# A nanobody against a Polyangium DUF6892 protein, round by round

The surface this binder covers is mostly helix, edged by loops. Small and greasy side chains lie along it, with polar ones among them and lysines and arginines close by. It belongs to a DUF6892 domain-containing protein from the bacterium Polyangium, and the chain shown may be one domain of it.

Target sequence: MTTKKAAPKKAADKDESRIVFPDPGLHIAVLGALMEAEAVNQERVEAKLEGIEGDDDTVRLQAAMARLQSIKLDRKKVARLERLDFDGGNEIYMMMEHGAGIYTGGEDDAYSLRSLAGIGALEALETLDLDGHGFFDELRDLRPLEGLAKLTDLTLTGDWTHAASLETLPKLANLDVRLGSVDDPAVLDRLAARGVEVLR

The helical part includes L61, Q62, M65, A66, Q69 and S70. Loops supply V20, P22, K72 and R114, among others. The binder is a nanobody, a single antibody domain that usually grips its target through three loops, CDR1, CDR2 and CDR3.

Starting binder sequence: QVQLQESGGGLVQAGGSLRLSCAASGSIFSDNIRTWYRQAPGKQREWVATMPFEEGESYASSVEGRFTLSRDNAKNTVYLQMNSLKPEDTAVYYCNLWQLLTFYWGQGTQVTVSS

This is the structural model for those sequences.
């Protein structure tokens, strides 16, 4: 009878000024970029990583990544980011590994993104280096890149689908796919004919 | 070892409501992350909503304001309350769980919204 006190509706309390990316690797990379831009307080990130416990490295790394993914990101600050990369030397990875008590030099495959969902929030993005690798069970979809009107430099590592989405990028000037592939290589020829500098 | 069961789908008229459940069983860690995706006939699977470890639910723009996530940790279950449903919400809805650096998928539940 009194089971109606379930969680209240959150529509009035939703925070449209914030975003959480569904891909942990993408979320952590964006968080790291914001921290380096001083748009997120580094001490807040450090506090999230305190007191991580677990029997082995996998348990502790999952805990660290899940805690960082719970940090909601300010959409206005995300929208101003001009560059995003997954360089293992980026401070976010060193902080996360220190908190988790693991040491891979930022090179664990878990840091690679598997989905670009939500990346359209990076409205000012000019340079995107998708230096992903590792063992993925599925091909990664390029369609979320559509609408990144300012993107000029793109590096693709690994295998990607929906290559035609690259043709929608009005300012794309440099495409590096030497360590990657796309599902329709003819798209690369059309981009080159359009004047895109394609490294393959 | 980890299994996900979606439920709560069905046929509903436009403007109606449904509540989907994603129940997880097996060895479930408290820091798991649940995400709803959907796939309409002939379309790519698309993200719908994410329930992170702590507060911070995030929604796709197409469902924001109409869909709400909630959880019952005692049952290892995440719910998706879907209000003001539209025919374009018709899809198979999938639950994803991320824990121990591994993604797990349910088999999906069909939602059909008629005009």
């Amino acid at each position: 009878m009194t089971t109606k006190k379930a969680a209240p509706k959150k529509a009035a309390d939703k925070d449209e000024s914030r975003i959480v990316f569904p891909d942990p690797g993408l979320h952590i990379a964006v968080l790291g970029a914001l921290m380096e831009a001083e748009a997120v307080n580094q001490e807040r990130v450090e506090a999230k990583l305190e007191g991580i416990e677990g029997d082995d490295d996998t348990v502790r790394l999952q805990a660290a990544m899940a805690r960082l993914q719970s940090i909601k990101l300010d959409r206005k600050k995300v929208a101003r980011l001009e560059r995003l990369d997954f360089d293992g030397g980026n401070e976010i990875y060193m902080m996360m590994e220190h908190g988790a008590g693991i040491y891979t030099g930022g090179e664990d495959d878990a840091y690679s993104l598997r989905s670009l969902a939500g990346i359209g929030a990076l409205e000012a993005l000019e340079t995107l280096d998708l230096d992903g690798h590792g063992f993925f069970d599925e091909l990664r979809d390029l369609r979320p890149l559509e609408g990144l009107a300012k993107l000029t430099d793109l590096t693709l590592t690994g295998d990607w689908t929906h290559a035609a989405s690259l043709e929608t990028l009005p300012k794309l000037a440099n495409l590096d796919v030497r360590l990657g592939s796309v599902d329709d290589p003819a798209v690369l020829d059309r981009l080159a004919a359009r004047g895109v500098e394609v490294l393959r | 070892q980890v299994q996900l069961q979606e439920s709560g789908g069905g046929l509903v008229q436009a403007g109606g409501s449904l509540r989907l459940s994603c129940a997880a069983s097996g060895s479930i860690f408290s820091d798991n992350i649940r995400t709803w995706y959907r796939q309409a006939p002939g379309k790519q699977r698309e993200w719908v909503a994410t329930m992170p470890f702590e507060e911070g639910e995030s929604y796709a723009s197409s469902v924001e304001g109409r869909f709400t996530l909630s959880r019952d940790n005692a049952k290892n279950t995440v719910y998706l309350q879907m209000n003001s449903l539209k025919p374009e919400d018709t899809a198979v809805y999938y639950c994803n769980l991320w824990q121990l650096l591994t993604f797990y998928w349910g088999q999906g539940t069909q939602v059909t919204v008629s005009s």

Numbering runs sequentially along each chain, not by an antibody scheme. The structures and the binding effects here are all predicted, and either could be wrong. For the starting binder, the modelling finds no placement on the target that can be trusted.

Each round makes one or more swaps in the template, the best design so far. A swap is kept only if the result is predicted to bind better than that template. Try to answer each question before reading on.

## Round 1: F53W, G56P and F103R

What happens when CDR2 takes a larger aromatic at 53 and a rigid proline at 56, while CDR3 trades an aromatic for a positive charge at 103?

Together, F53W, G56P and F103R are predicted to weaken binding, so the template stays as it is. Neither the template nor the variant has a reliable placement, so no contacts can be compared before and after. One possible reason is that R103 brings a positive charge to a target surface that already has several. The three swaps came together, though, and the blame can't be divided among them.

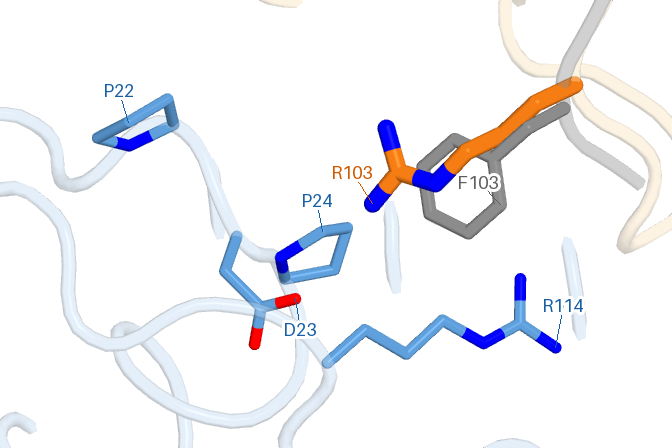
F103R in close-up, with the old side chain gray, the new one orange, and the target's P22, D23, P24 and R114 in blue. In every panel, a dashed line is a polar contact in that particular model; the description keeps to bonds found in a majority of the models.

## Round 2: E55G

Residue 55 sits in CDR2. What does the binder gain or lose if its acidic side chain is removed altogether?

E55G is predicted to strengthen binding, and G55 enters the template. The contacts don't say why. E55 had no dependable placement to judge from, and in the new model G55 holds no lasting contact with the target. What does change is that the new template has a usable pose, so contacts can be followed from here on.

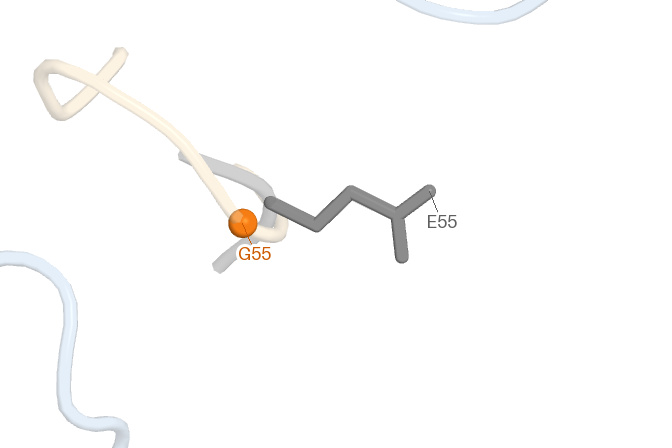
E55G in close-up; no target residue is close enough to be drawn.

## Round 3: F103L

Position 103, in CDR3, comes up again, this time alone. Can a smaller greasy side chain stand in for the aromatic ring?

F103L is predicted to leave binding about the same, so the template keeps F103. In the template, F103 rests against the target's P24 and R114. L103 only grazes R114 and E138, the whole pose shifts, and W98 of the binder loses its contact with A66. Leucine's smaller size may account for the thinner contact at 103, but the contacts don't show why the loss carries no predicted penalty.

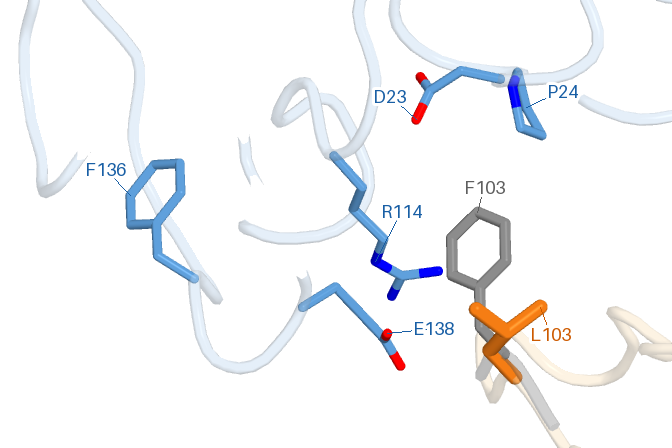
F103L in close-up, with the target's D23, P24, R114, F136 and E138.

## Round 4: P52T and E57T

Both swaps put threonine into CDR2, one replacing a proline and the other an acid. Does the loop sit better on the target?

The pair is predicted to strengthen binding, and both threonines are carried forward. P52 lay against the target's S70; T52 touches both V20 and S70. At 57, a light touch on K9 and K72 shrinks to one on K72 alone. Nearby, the binder's E54 now packs against S70 and hydrogen-bonds to it, while I33 gives up its contact with A66. The new contacts with S70 probably help, but nothing separates the share of T52 from that of T57.

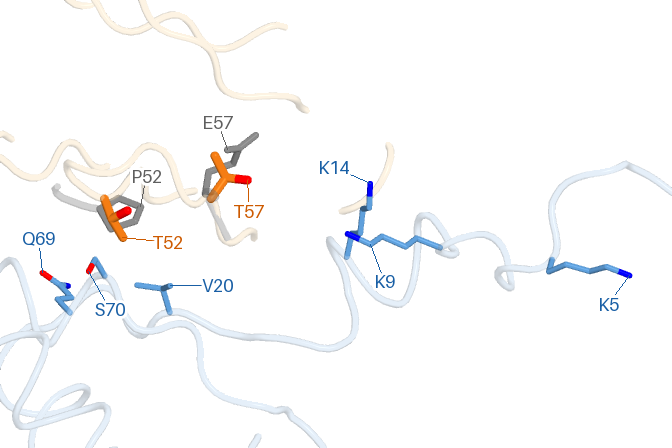
P52T and E57T in close-up, with the target's K5, K9, K14, V20, Q69 and S70.

## Round 5: I33V, Q99N and T102Q

Here are three modest changes: a slightly shorter greasy side chain in CDR1, a shorter amide at 99 in CDR3, and a longer polar side chain at 102. Do they add up to much?

I33V, Q99N and T102Q together are predicted to weaken binding greatly, and the template is unchanged. In it, I33 packs against the target's Q69, Q99 skims Q62, and T102 has no lasting contact. The variant's placement can't be trusted, so there are no new contacts to set beside these. Such light contacts don't explain so large a drop, and no single swap can be held responsible.

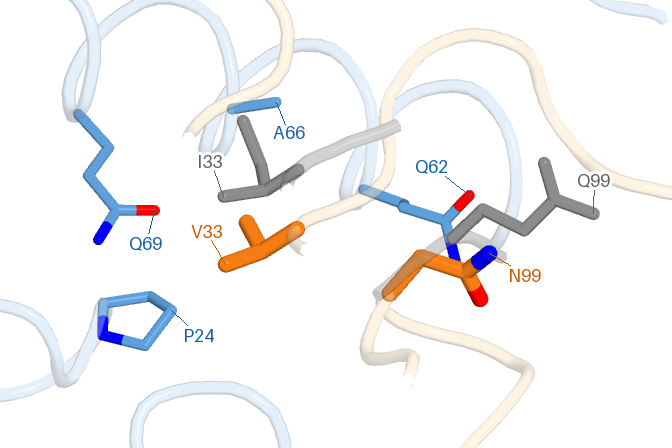
I33V and Q99N in close-up, with the target's P24, Q62, A66 and Q69.

## Round 6: S58G

S58 lies near the end of CDR2. What follows if its side chain is taken away?

S58G is predicted to strengthen binding, and G58 joins the template. That may surprise, because S58 packed on the target's V20 and its side chain hydrogen-bonded to V20's backbone, while G58 has no steady contact at all. The gains are elsewhere in the binder: T50 now meets P22, and L100 meets T58 of the target. Perhaps the smaller residue lets its neighbors settle closer.

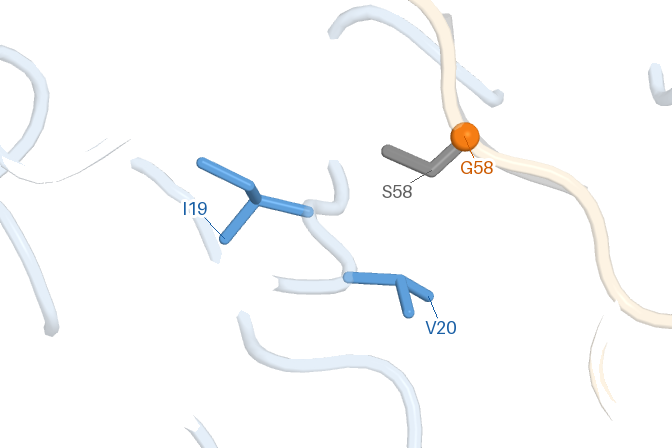
S58G in close-up, with the target's I19 and V20.

## Round 7: L101Y

L101 sits in the middle of CDR3. Would a larger aromatic side chain with a hydroxyl group serve as well?

L101Y is predicted to weaken binding greatly, so L101 stays. In the template its side chain packs among the target's T58, L61, Q62 and A110, and its backbone hydrogen-bonds to Q62. With Y101 the model no longer gives a dependable pose. Tyrosine is probably too bulky for the space leucine fills.

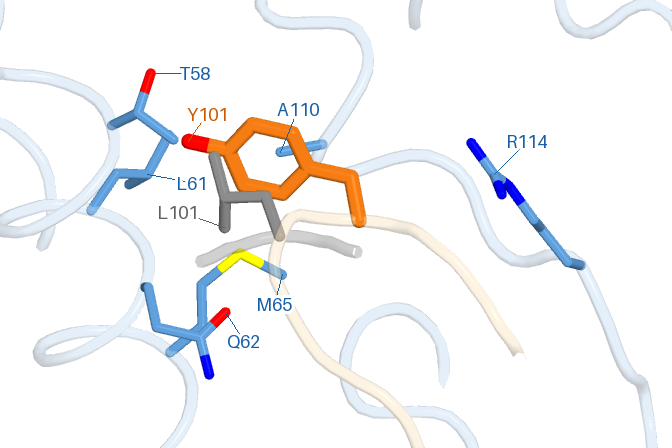
L101Y in close-up, with the target's T58, L61, Q62, M65, A110 and R114.

## Round 8: L101A and F103I

Now CDR3 is trimmed instead: alanine at 101, and isoleucine for the aromatic at 103. Does less bulk do better?

L101A with F103I is predicted to weaken binding greatly, and the template holds. L101 has the same contacts as in the previous round, and F103 packs on the target's R114 and F136. The variant has no reliable placement. Alanine is likely too small to replace leucine's greasy contact, but F103I may share the blame.

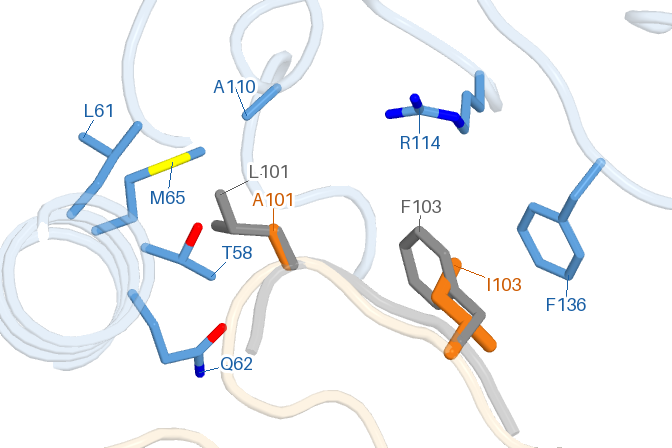
L101A and F103I in close-up, laid onto the earlier design's pose, with the target's T58, L61, Q62, M65, A110, R114 and F136.

## Round 9: L100R

Next door, L100 is also greasy. Could a long, positively charged side chain take its place?

L100R is predicted to weaken binding greatly, and L100 remains in the template. There it packs against the target's T58 and V59, and its backbone hydrogen-bonds to Q62. The model with R100 gives no trustworthy pose. A likely reason is that a charged group is a poor exchange for a greasy one beside V59.

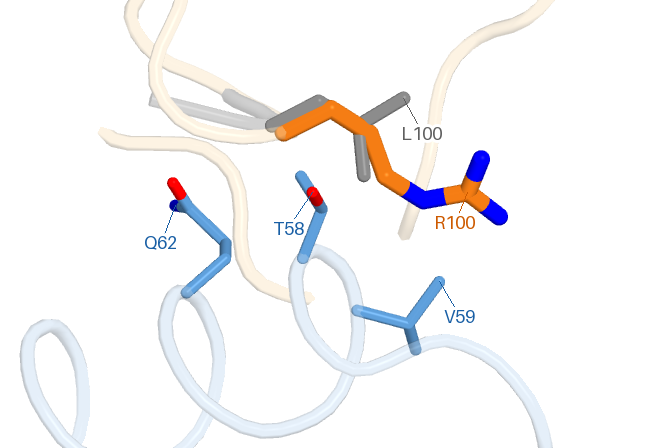
L100R in close-up, with the target's T58, V59 and Q62.

## Round 10: F29S, D31E and I33T

Three CDR1 positions change at once. Phenylalanine becomes serine, aspartate becomes the longer glutamate, and isoleucine becomes the more polar threonine. Is the loop better off?

The trio is predicted to strengthen binding, and all three swaps are carried forward. Residue 29 has no steady contact before or after. At 31, the backbone hydrogen bond to the target's Q62 survives, packing moves from Q62 to A63, and E31 gains a salt bridge with R67. I33 packed on A66 and Q69, whereas T33 hydrogen-bonds to Q69. L100 loses its touch on T58. The new pairing of opposite charges at R67 plausibly helps, though the round doesn't isolate it.

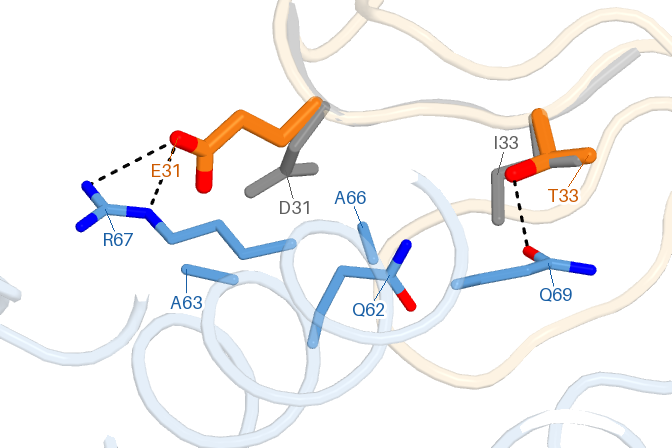
D31E and I33T in close-up, with the target's Q62, A63, A66, R67 and Q69.

## Round 11: T35W and W98S

A tryptophan arrives at 35 as another leaves 98 in CDR3, replaced by a small serine. Is this an even trade?

T35W and W98S are predicted to weaken binding greatly, and the template is kept. T35 only grazes the target's P22, but W98 packs across P24, Q62, M65 and A66. The variant has no dependable pose. Serine can't offer the broad aromatic surface of W98, which probably matters here, but the bulky W35 may also do harm.

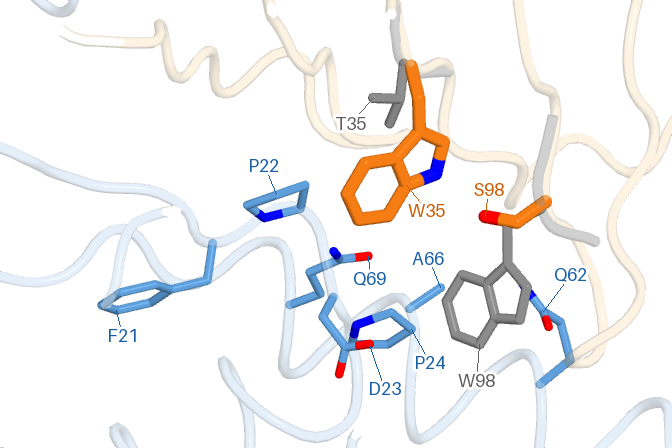
T35W and W98S in close-up, laid onto the earlier design's pose, with the target's F21, P22, D23, P24, Q62, A66 and Q69.

## Round 12: G56A

G56, in CDR2, gains a single methyl group. Can so small a change matter?

G56A is predicted to strengthen binding, and A56 enters the template. G56 just brushed the target's K72; A56 packs on both S70 and K72, and neighboring T52 gains a hydrogen bond to S70. The likely reason is a little extra surface where there is room for it.

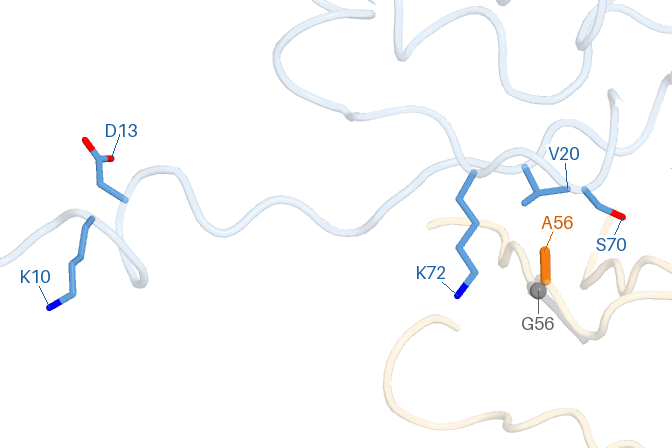
G56A in close-up, with the target's K10, D13, V20, S70 and K72.

## Round 13: T33S, T57N and G58H

One swap falls in CDR1 and two in CDR2, including a bulky histidine where there was glycine. Does the interface absorb them?

T33S, T57N and G58H together are predicted to weaken binding greatly, so none is kept. In the template, T33 hydrogen-bonds to the target's Q69, while T57 and G58 barely meet V20. The variant can't be placed with confidence. Histidine's size at 58 is one plausible cause, but the three effects can't be separated.

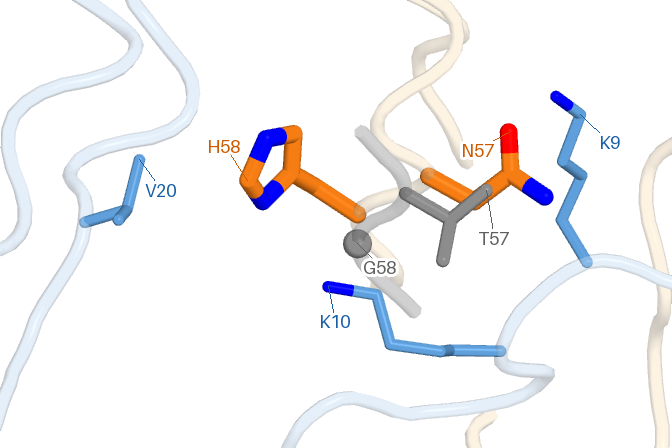
T57N and G58H in close-up, with the target's K9, K10 and V20.

## Round 14: T57E

Position 57 is now tested alone, with a negative charge replacing threonine. Does the charge find a use?

T57E is predicted to make no real difference, and the template keeps T57. Both side chains make only slight contact with the target's V20. With no new partner for the charge, an unchanged result is reasonable.

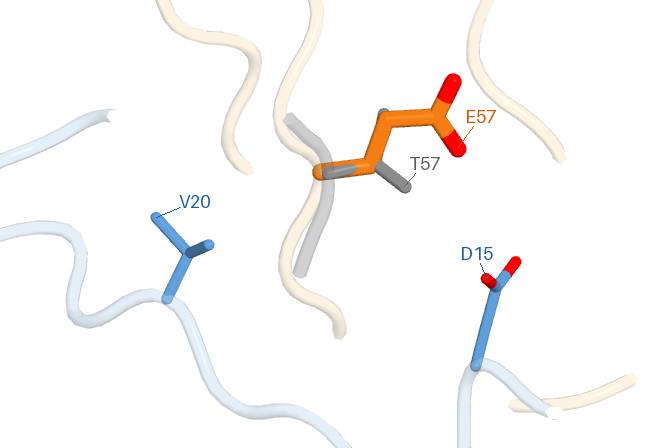
T57E in close-up, with the target's D15 and V20.

## Round 15: T57E and L100Y

The same T57E swap returns, joined by tyrosine at 100 in CDR3. What does the aromatic add?

The pair is predicted to weaken binding, and the template stands. Since T57E alone changes little, L100Y is the likelier cause. Yet Y100 packs on the target's V59 and keeps the backbone hydrogen bond to Q62, just as L100 does, so the contacts don't explain the loss.

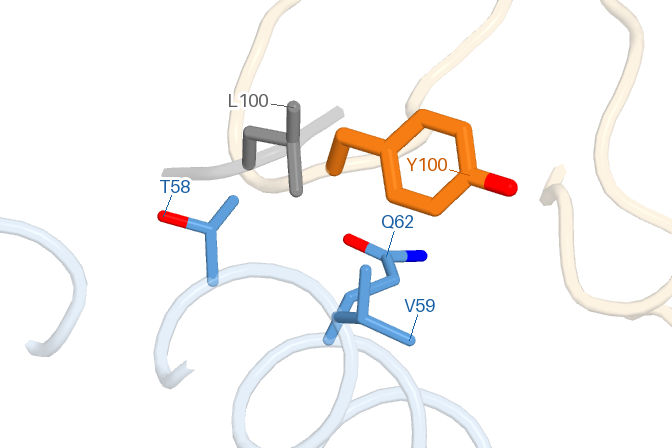
L100Y in close-up, with the target's T58, V59 and Q62.

## The design that remains

The best design is the template from Round 12, carrying F29S, D31E, I33T, P52T, E55G, G56A, E57T and S58G. It is predicted to bind far more strongly than the start, and its modelled pose is confident.

Final binder sequence: QVQLQESGGGLVQAGGSLRLSCAASGSISSENTRTWYRQAPGKQREWVATMTFEGATGYASSVEGRFTLSRDNAKNTVYLQMNSLKPEDTAVYYCNLWQLLTFYWGQGTQVTVSS

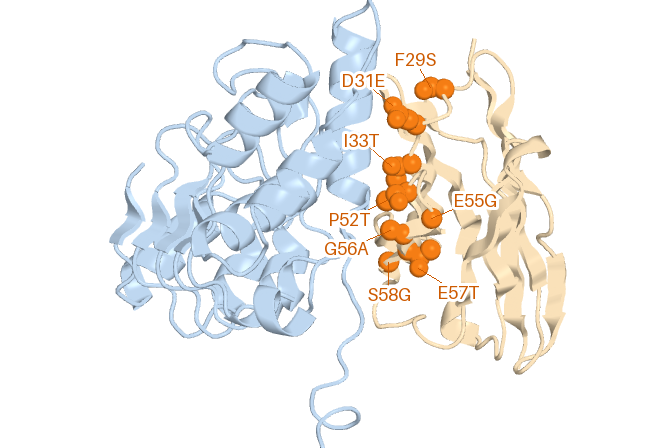
The whole final complex, with the target pale blue, the binder pale orange, and the side chains that differ from the start as orange spheres.

## What this target wants from a binder

The predictions favor a greasy CDR3 against the helical surface. Position 101 calls for leucine: tyrosine alone is heavily penalized, and alanine fares badly too, though alongside F103I. Position 100 also favors leucine; arginine is strongly disfavored, and tyrosine probably is a poorer choice. W98 covers P24, Q62, M65 and A66 and looks worth keeping, though its only test was shared with T35W. At 103, phenylalanine meets P24 and R114, but leucine is predicted to do about as well.

CDR1 seems to suit polar side chains that match their partners. E31 pairs with R67, and T33 hydrogen-bonds to Q69. Both arrived with F29S, so their separate value is unproven.

CDR2 favors small residues near S70 and K72: T52, A56 and G58. E54 adds a salt bridge with K48, and F53 packs on A66 and R67. Position 57 matters little when threonine becomes glutamate. Outside the loops, W47 rests on P22 and A117, while Q44 meets H162; neither was varied.

What to avoid, then, is a positive charge at 100, a change of size at 101 and, more tentatively, bulk at 58 or the loss of the tryptophan at 98. Contact counting alone is a poor guide: S58G gives up a hydrogen bond and is still predicted to help, while L100Y keeps its contacts and probably hurts.